# Reshaping a minibinder for arsenate reductase

The starting design is a 67-residue helical minibinder that lays its first helix against arsenate reductase from Bacillota.

Target sequence: MLKVYCYKKCSTCKKAIKWLDNHSIDYKYYEITEERPQEDLFKLWLQDTEKKATYFFNTSGNLYRTMNLKDKLKELSIEEKAKLLADNGMLIKRPLVIKDDGSVLCGFKEEKYKEFL

Starting binder: SAEHYAEIAAVVLRMMRKTRLPYRAARRLFRALGFSRADRRAIRRAAREFIRENPEFAGRGEADLDQ

Predicted starting complex, target first:
């Protein structure tokens, strides 16, 4: 069963939830400001060389900008990046979806979501 | 919790398979990330269960990863 982390006011999240519901896909919803993946999962995902660290960050978000992460992120360790993501739901690129096989998907792209069918 | 270790184990096995990461590099990574000995035992147990359900993740030459 999918775990879906979303922000209730995010339009991209609303699109993703509507798509999942329309295709009768089972998922568990988490409000990203209340609950987040554990820091240890972010540490491991950030080791994956297929994805840049910015893949996990809401780079267009206010918190990302006010924390000046565009300039600072490359200077942070993986542990520091993982802690930022685990502690600050508004920094996480949403929707964040976790599959039972340990794979993770950030953002909404219908072609990627079709893999849940 | 057991669910968290299962998620961690699944991620680790995917990384090792995709990157062809040697076991000793994975072990060093766990220590650098701060996993305790108890955590590593729990992750190893969960990894064996995941491999039982997903045999393609049993890498050749990496089957004796734990001591």

Binder I8, V11 and V12 gather around target L44. Salt bridges flank this hydrophobic patch: binder E3 and E7 pair with target K3, binder R14 with target D101, and binder K18 with target D48 and E50. From the loop after helix 2, binder L33 and F35 reach target K43 and D40, respectively.

All structures and outcomes here are computed rather than measured, so real binding may differ. Residues belong to the binder unless marked as the target's.

## A32→E + A47→L

Q: A32 in helix 2 grazes target E79, while A47 in helix 3 has no lasting target contact. What do larger side chains do here?

A: The mutant scores above the start and becomes the working design. Neither position gains a contact, though F35 now meets target L44 and I8 leaves it. The contacts offer no clear explanation.

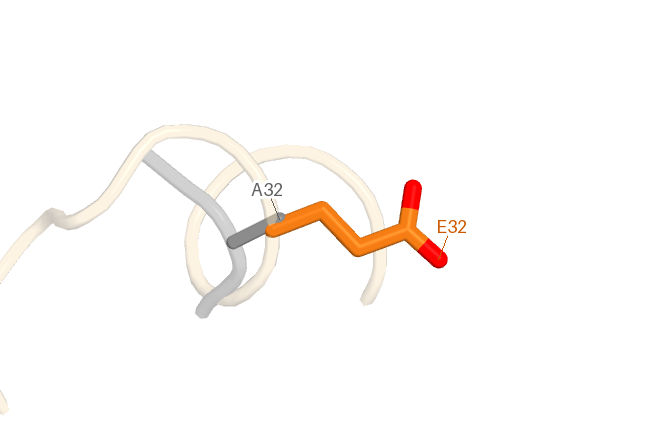
A32→E, old side chain gray and new orange, with no target residue (blue in other close-ups) near enough to draw. Throughout, dashed lines are the polar contacts of just the one model drawn; the discussion ignores those that don't recur across predictions.

## A26→V + F57→L

Q: Neither A26 in helix 2 nor F57 in helix 4 steadily touches the target. Does changing them matter?

A: Predicted binding is improved, and both replacements are kept. L57 rests against target D101, while V26 stays off the interface. Leucine may fit that edge better, but either replacement could be responsible.

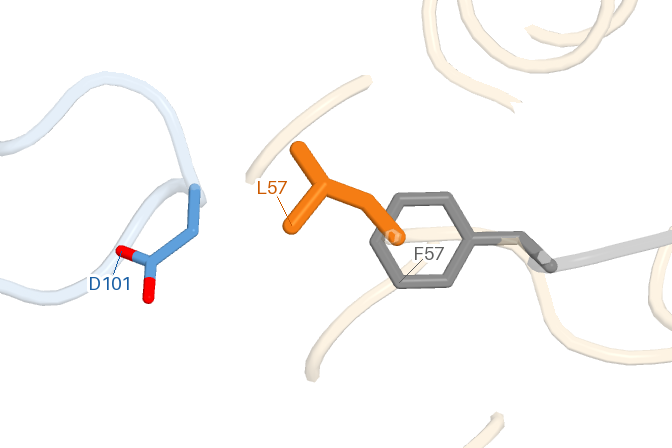
F57→L beside target D101, with the old binder laid onto the new pose.

## H4→Y + E62→H

Q: H4 in helix 1 lies against target Q38 and D40, hydrogen bonding to the latter. E62 in helix 4 has no target partner. How does this mutant fare?

A: It scores far below the working design and is dropped. Y4 keeps the histidine's contacts, H62 makes none, and I8 gains target L41, leaving the loss unexplained.

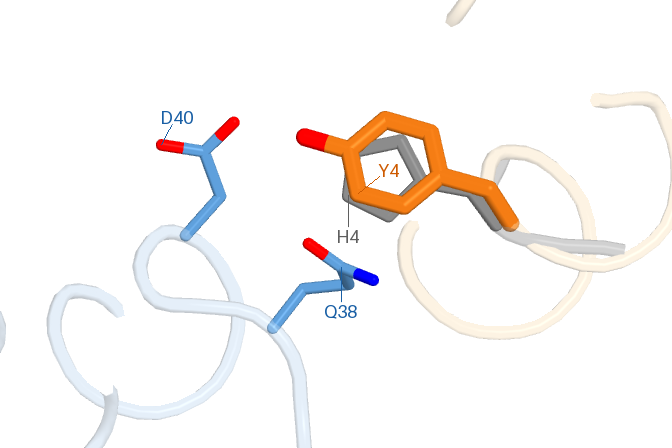
H4→Y with target Q38 and D40.

## E7→A + E32→L

Q: E7 in helix 1 forms a salt bridge with target K3 and touches target L41; E32 skims target E79. What if both become nonpolar?

A: Predicted affinity falls, so both glutamates stay. A7 retains target L41 but loses target K3, and L32 remains peripheral. Reduced polarity at either position may be the cost.

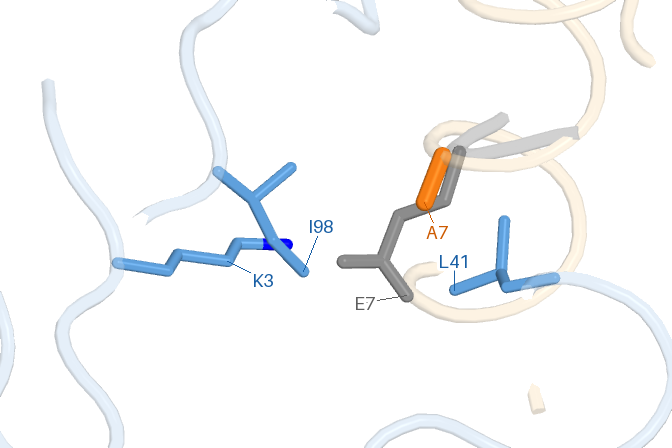
E7→A among target K3, L41 and I98.

## E3→W + F35→N

Q: E3 in helix 1 pairs with target K3, and loop residue F35 nestles against target D40, K43 and L44. What follows from adding one aromatic and removing another?

A: The mutant is far less likely to bind, by the model, and is set aside. It cannot be placed reliably on the target. Losing a charge pair, a hydrophobic anchor or both is a plausible cause.

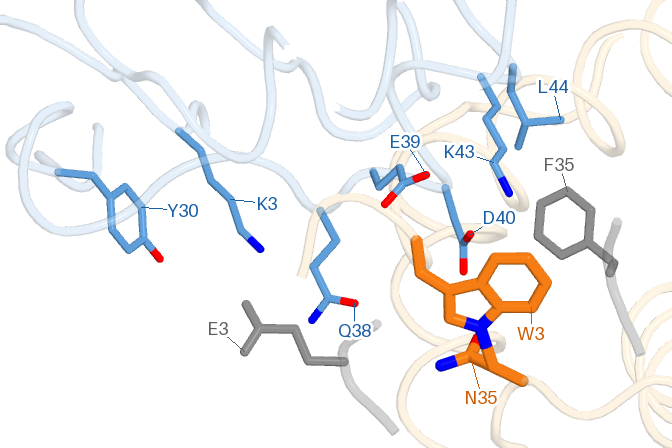
E3→W + F35→N laid onto the earlier pose, near target K3, Y30, D40, K43 and L44.

## I8→L + M15→L

Q: In helix 1, I8 now touches target D40 and M15 touches target L44. Can leucine stand in for both?

A: This is a poorer predicted binder and is not kept. L8 adds target L41, but L15 loses steady contact. Methionine's longer reach may matter.

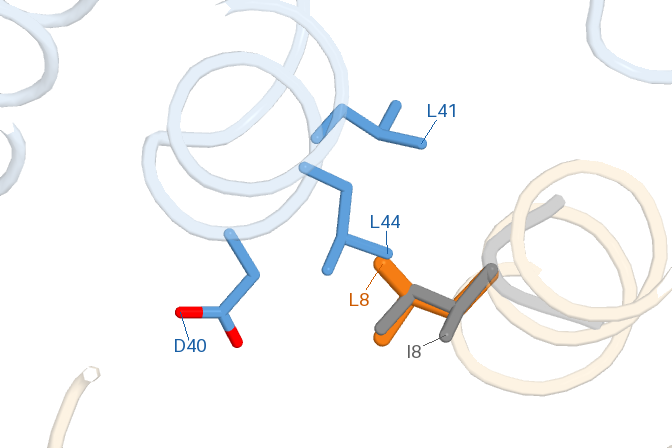
I8→L with target D40, L41 and L44.

## E7→M + L33→F

Q: E7 contacts target K3 and L41. In the loop, L33 touches target I78 and makes a backbone hydrogen bond to target K43. What does more hydrophobic bulk do?

A: Predicted binding is reduced, and the working design stands. F33 spreads over target K43, L44, Q47, I78 and E79, but M7 cannot form the salt bridge. H4 also loses target D40, and F35 loses target L44, so the new ring may compete with existing packing.

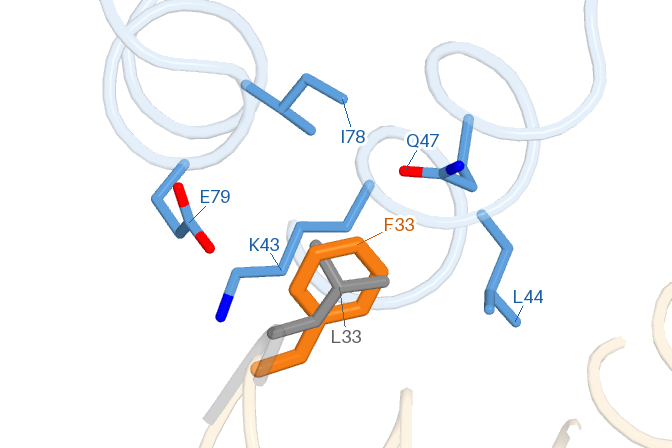
L33→F among target K43, L44, Q47, I78 and E79.

## I8→Y + E32→H

Q: I8 leans on target D40, and E32 brushes target E79. How do rings suit these positions?

A: Predicted affinity falls sharply, and neither is retained. Y8 touches target Q38, D40, L41 and L44, H32 stays marginal, and H4 loses target D40. Tyrosine may crowd its neighbor: wider contact need not mean a better fit.

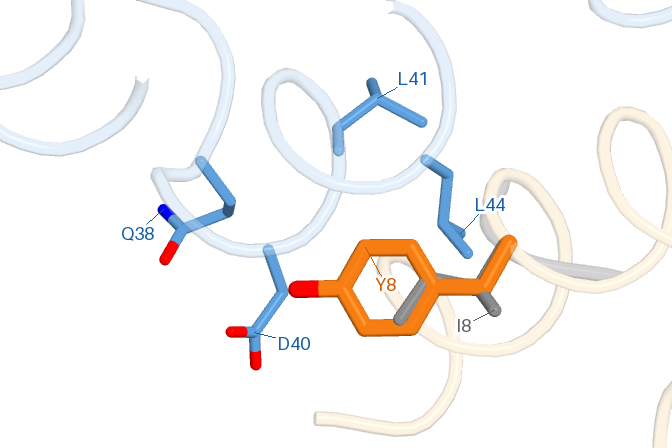
I8→Y with target Q38, D40, L41 and L44.

## H4→Y + V11→A

Q: H4 meets target Q38 and D40, while V11, midway along helix 1, sits against target L44, W45 and G102. What happens when one grows and the other shrinks?

A: The result is a far poorer predicted binder with no dependable placement, and it is discarded. Alanine may underfill the hydrophobic patch, but H4→Y appeared in another large loss, so V11→A cannot take sole blame.

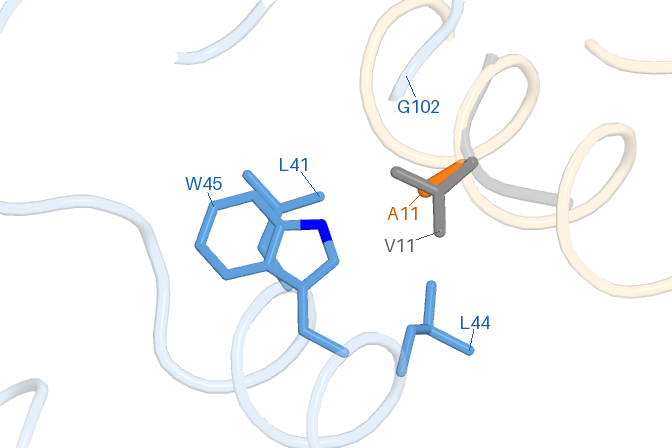
V11→A beside target L41, L44, W45 and G102.

## L21→Q + G34→S

Q: Loop residues L21 and G34 lack steady target contacts. What comes of making them polar?

A: Predicted affinity rises greatly, and the working design takes both. S34 makes backbone hydrogen bonds to target K43 and E79; Q21 has no partner. E3 switches from target K3 to target K28 and Y30, I8 gains target L41, and H4 releases target D40. Serine may settle the loop against the target, although its effect is not isolated.

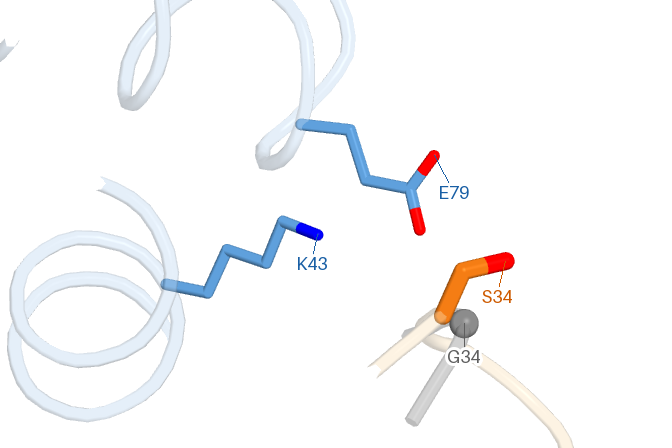
G34→S with target K43 and E79.

## E3→Y + S34→N

Q: E3 now pairs with target K28 and hydrogen bonds to target Y30, while S34 links to target K43 and E79. How do tyrosine and asparagine compare?

A: The mutant scores far below the working design and is left behind. Y3 loses steady contact. N34 still bonds to both partners, though its link to target E79 is no longer a backbone bond. The missing charge or altered loop geometry could explain the drop.

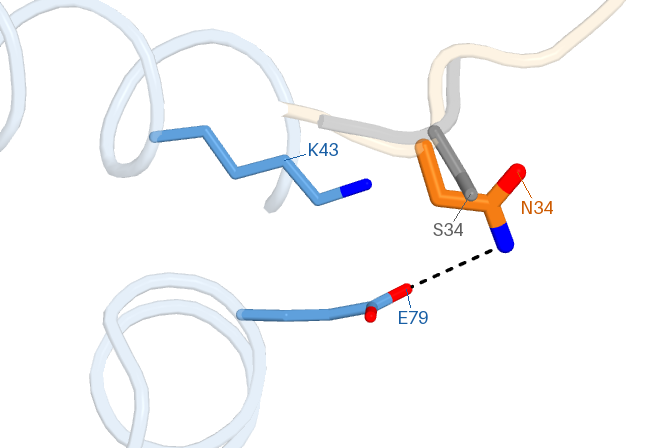
S34→N with target K43 and E79.

## E3→K + R14→G

Q: E3 engages target K28 and Y30. Further along helix 1, R14 bridges target D48 and D101 and touches target S103. What if one charge is reversed and the other removed?

A: Predicted binding is greatly reduced, so neither is adopted. Binder K3 lies against target K3, and G14 holds no contact. Lost salt bridges, repulsion and glycine's weak helix preference may all contribute.

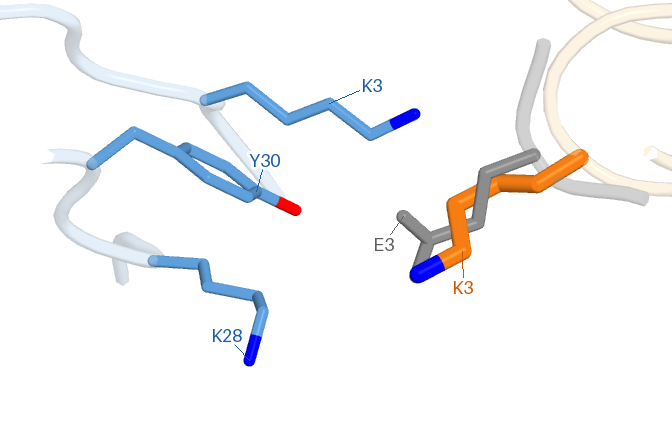
E3→K near target K3, K28 and Y30.

## Y5→D + A42→V

Q: Y5 in helix 1 and A42 in helix 3 have no regular target partners. Does replacing them register?

A: By the model, this mutant is more likely to bind, and it becomes the working design. Neither new residue steadily touches the target, so the benefit may be indirect.

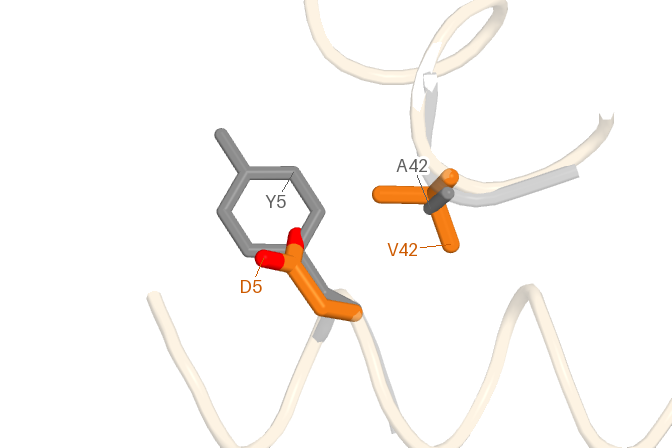
Y5→D + A42→V, with no target residue close enough to draw.

## R14→Y + D39→E

Q: R14 pairs with target D48 and D101, while D39 in helix 3 rests against the like-charged target D40. What do a ring and a longer acid do?

A: Predicted affinity falls steeply, and both are rejected. Y14 touches target D101 and S103 without salt bridges, E39 remains near target D40, and E3 loses target Y30. The acidic patch probably prefers a positive residue at position 14.

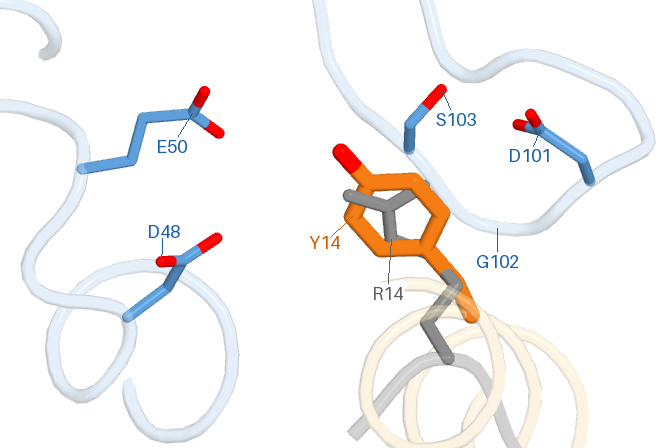
R14→Y among target D48, E50, D101, G102 and S103.

## E3→V + R14→L

Q: E3 now engages target K3 and Y30, and R14 still bridges target D48 and D101. Can hydrophobic side chains serve here?

A: The mutant is a much poorer predicted binder and is not carried forward. No reliable bound arrangement emerges, plausibly because neither replacement can form salt bridges.

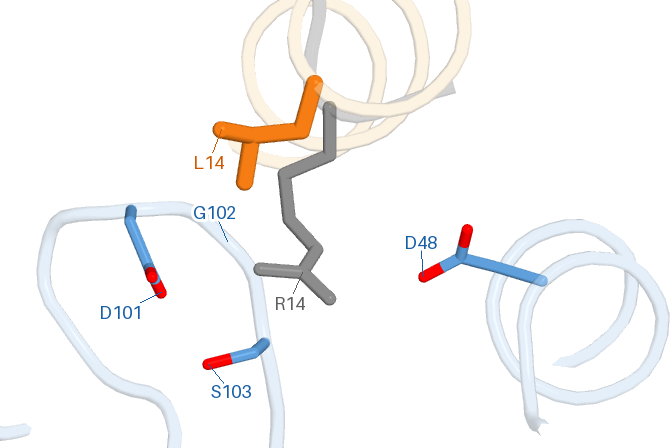
R14→L laid onto the earlier pose, near target D48, D101, G102 and S103.

## E7→Q + E32→K

Q: E7 contacts target K3 and L41, and E32 now hydrogen bonds to target Q47. What if the first turns neutral and the second positive?

A: Predicted binding is essentially unchanged, and the working design stays. Q7 keeps only target L41, while K32 grazes target Q47 and E79. The salt bridge at position 7 thus seems dispensable here, unless K32 compensates for it.

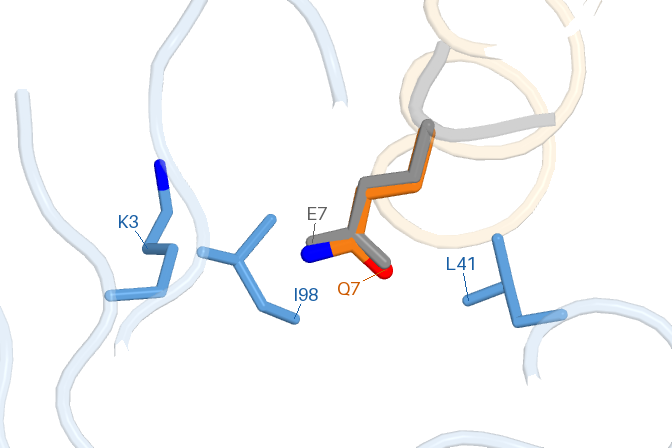
E7→Q with target K3, L41 and I98.

## A32→E + A47→L + A26→V + F57→L + L21→Q + G34→S + Y5→D + A42→V

The best design overall carries these replacements and scores far above the start, with a confidently predicted interface.

Final binder: SAEHDAEIAAVVLRMMRKTRQPYRAVRRLFRELSFSRADRRVIRRALREFIRENPELAGRGEADLDQ

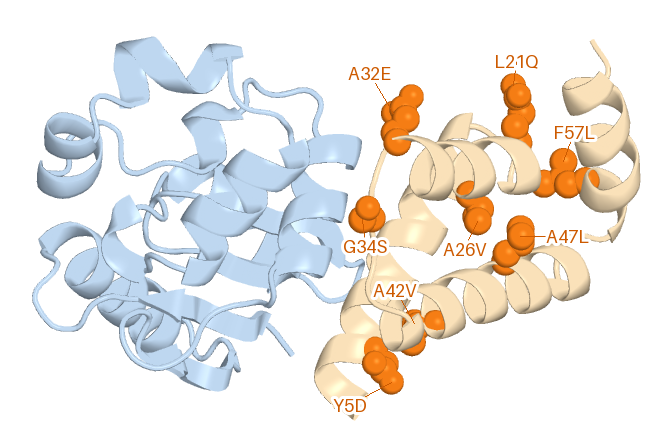
The final complex, target pale blue and binder pale orange, with side chains changed from the start as orange spheres.

## What this target wants

The predictions favor a first helix presenting aliphatic I8, V11 and V12, plus flexible M15, around target L44. They favor complementary charges on either side: acidic E3 near target K3, K28 and Y30, and basic R14 between target D48 and D101. Histidine appears preferable to tyrosine at position 4, while positions 7 and 32 tolerate the polar alternatives tried together.

In the loop, the favored pattern is a small, hydrogen-bonding S34 near target K43 and E79, between hydrophobic L33 and F35.

The predictions argue against removing the charge at position 3 or 14, adding rings at 8 or 33, and shrinking V11 or F35. Because every mutant paired two replacements, these single-position preferences remain inferences.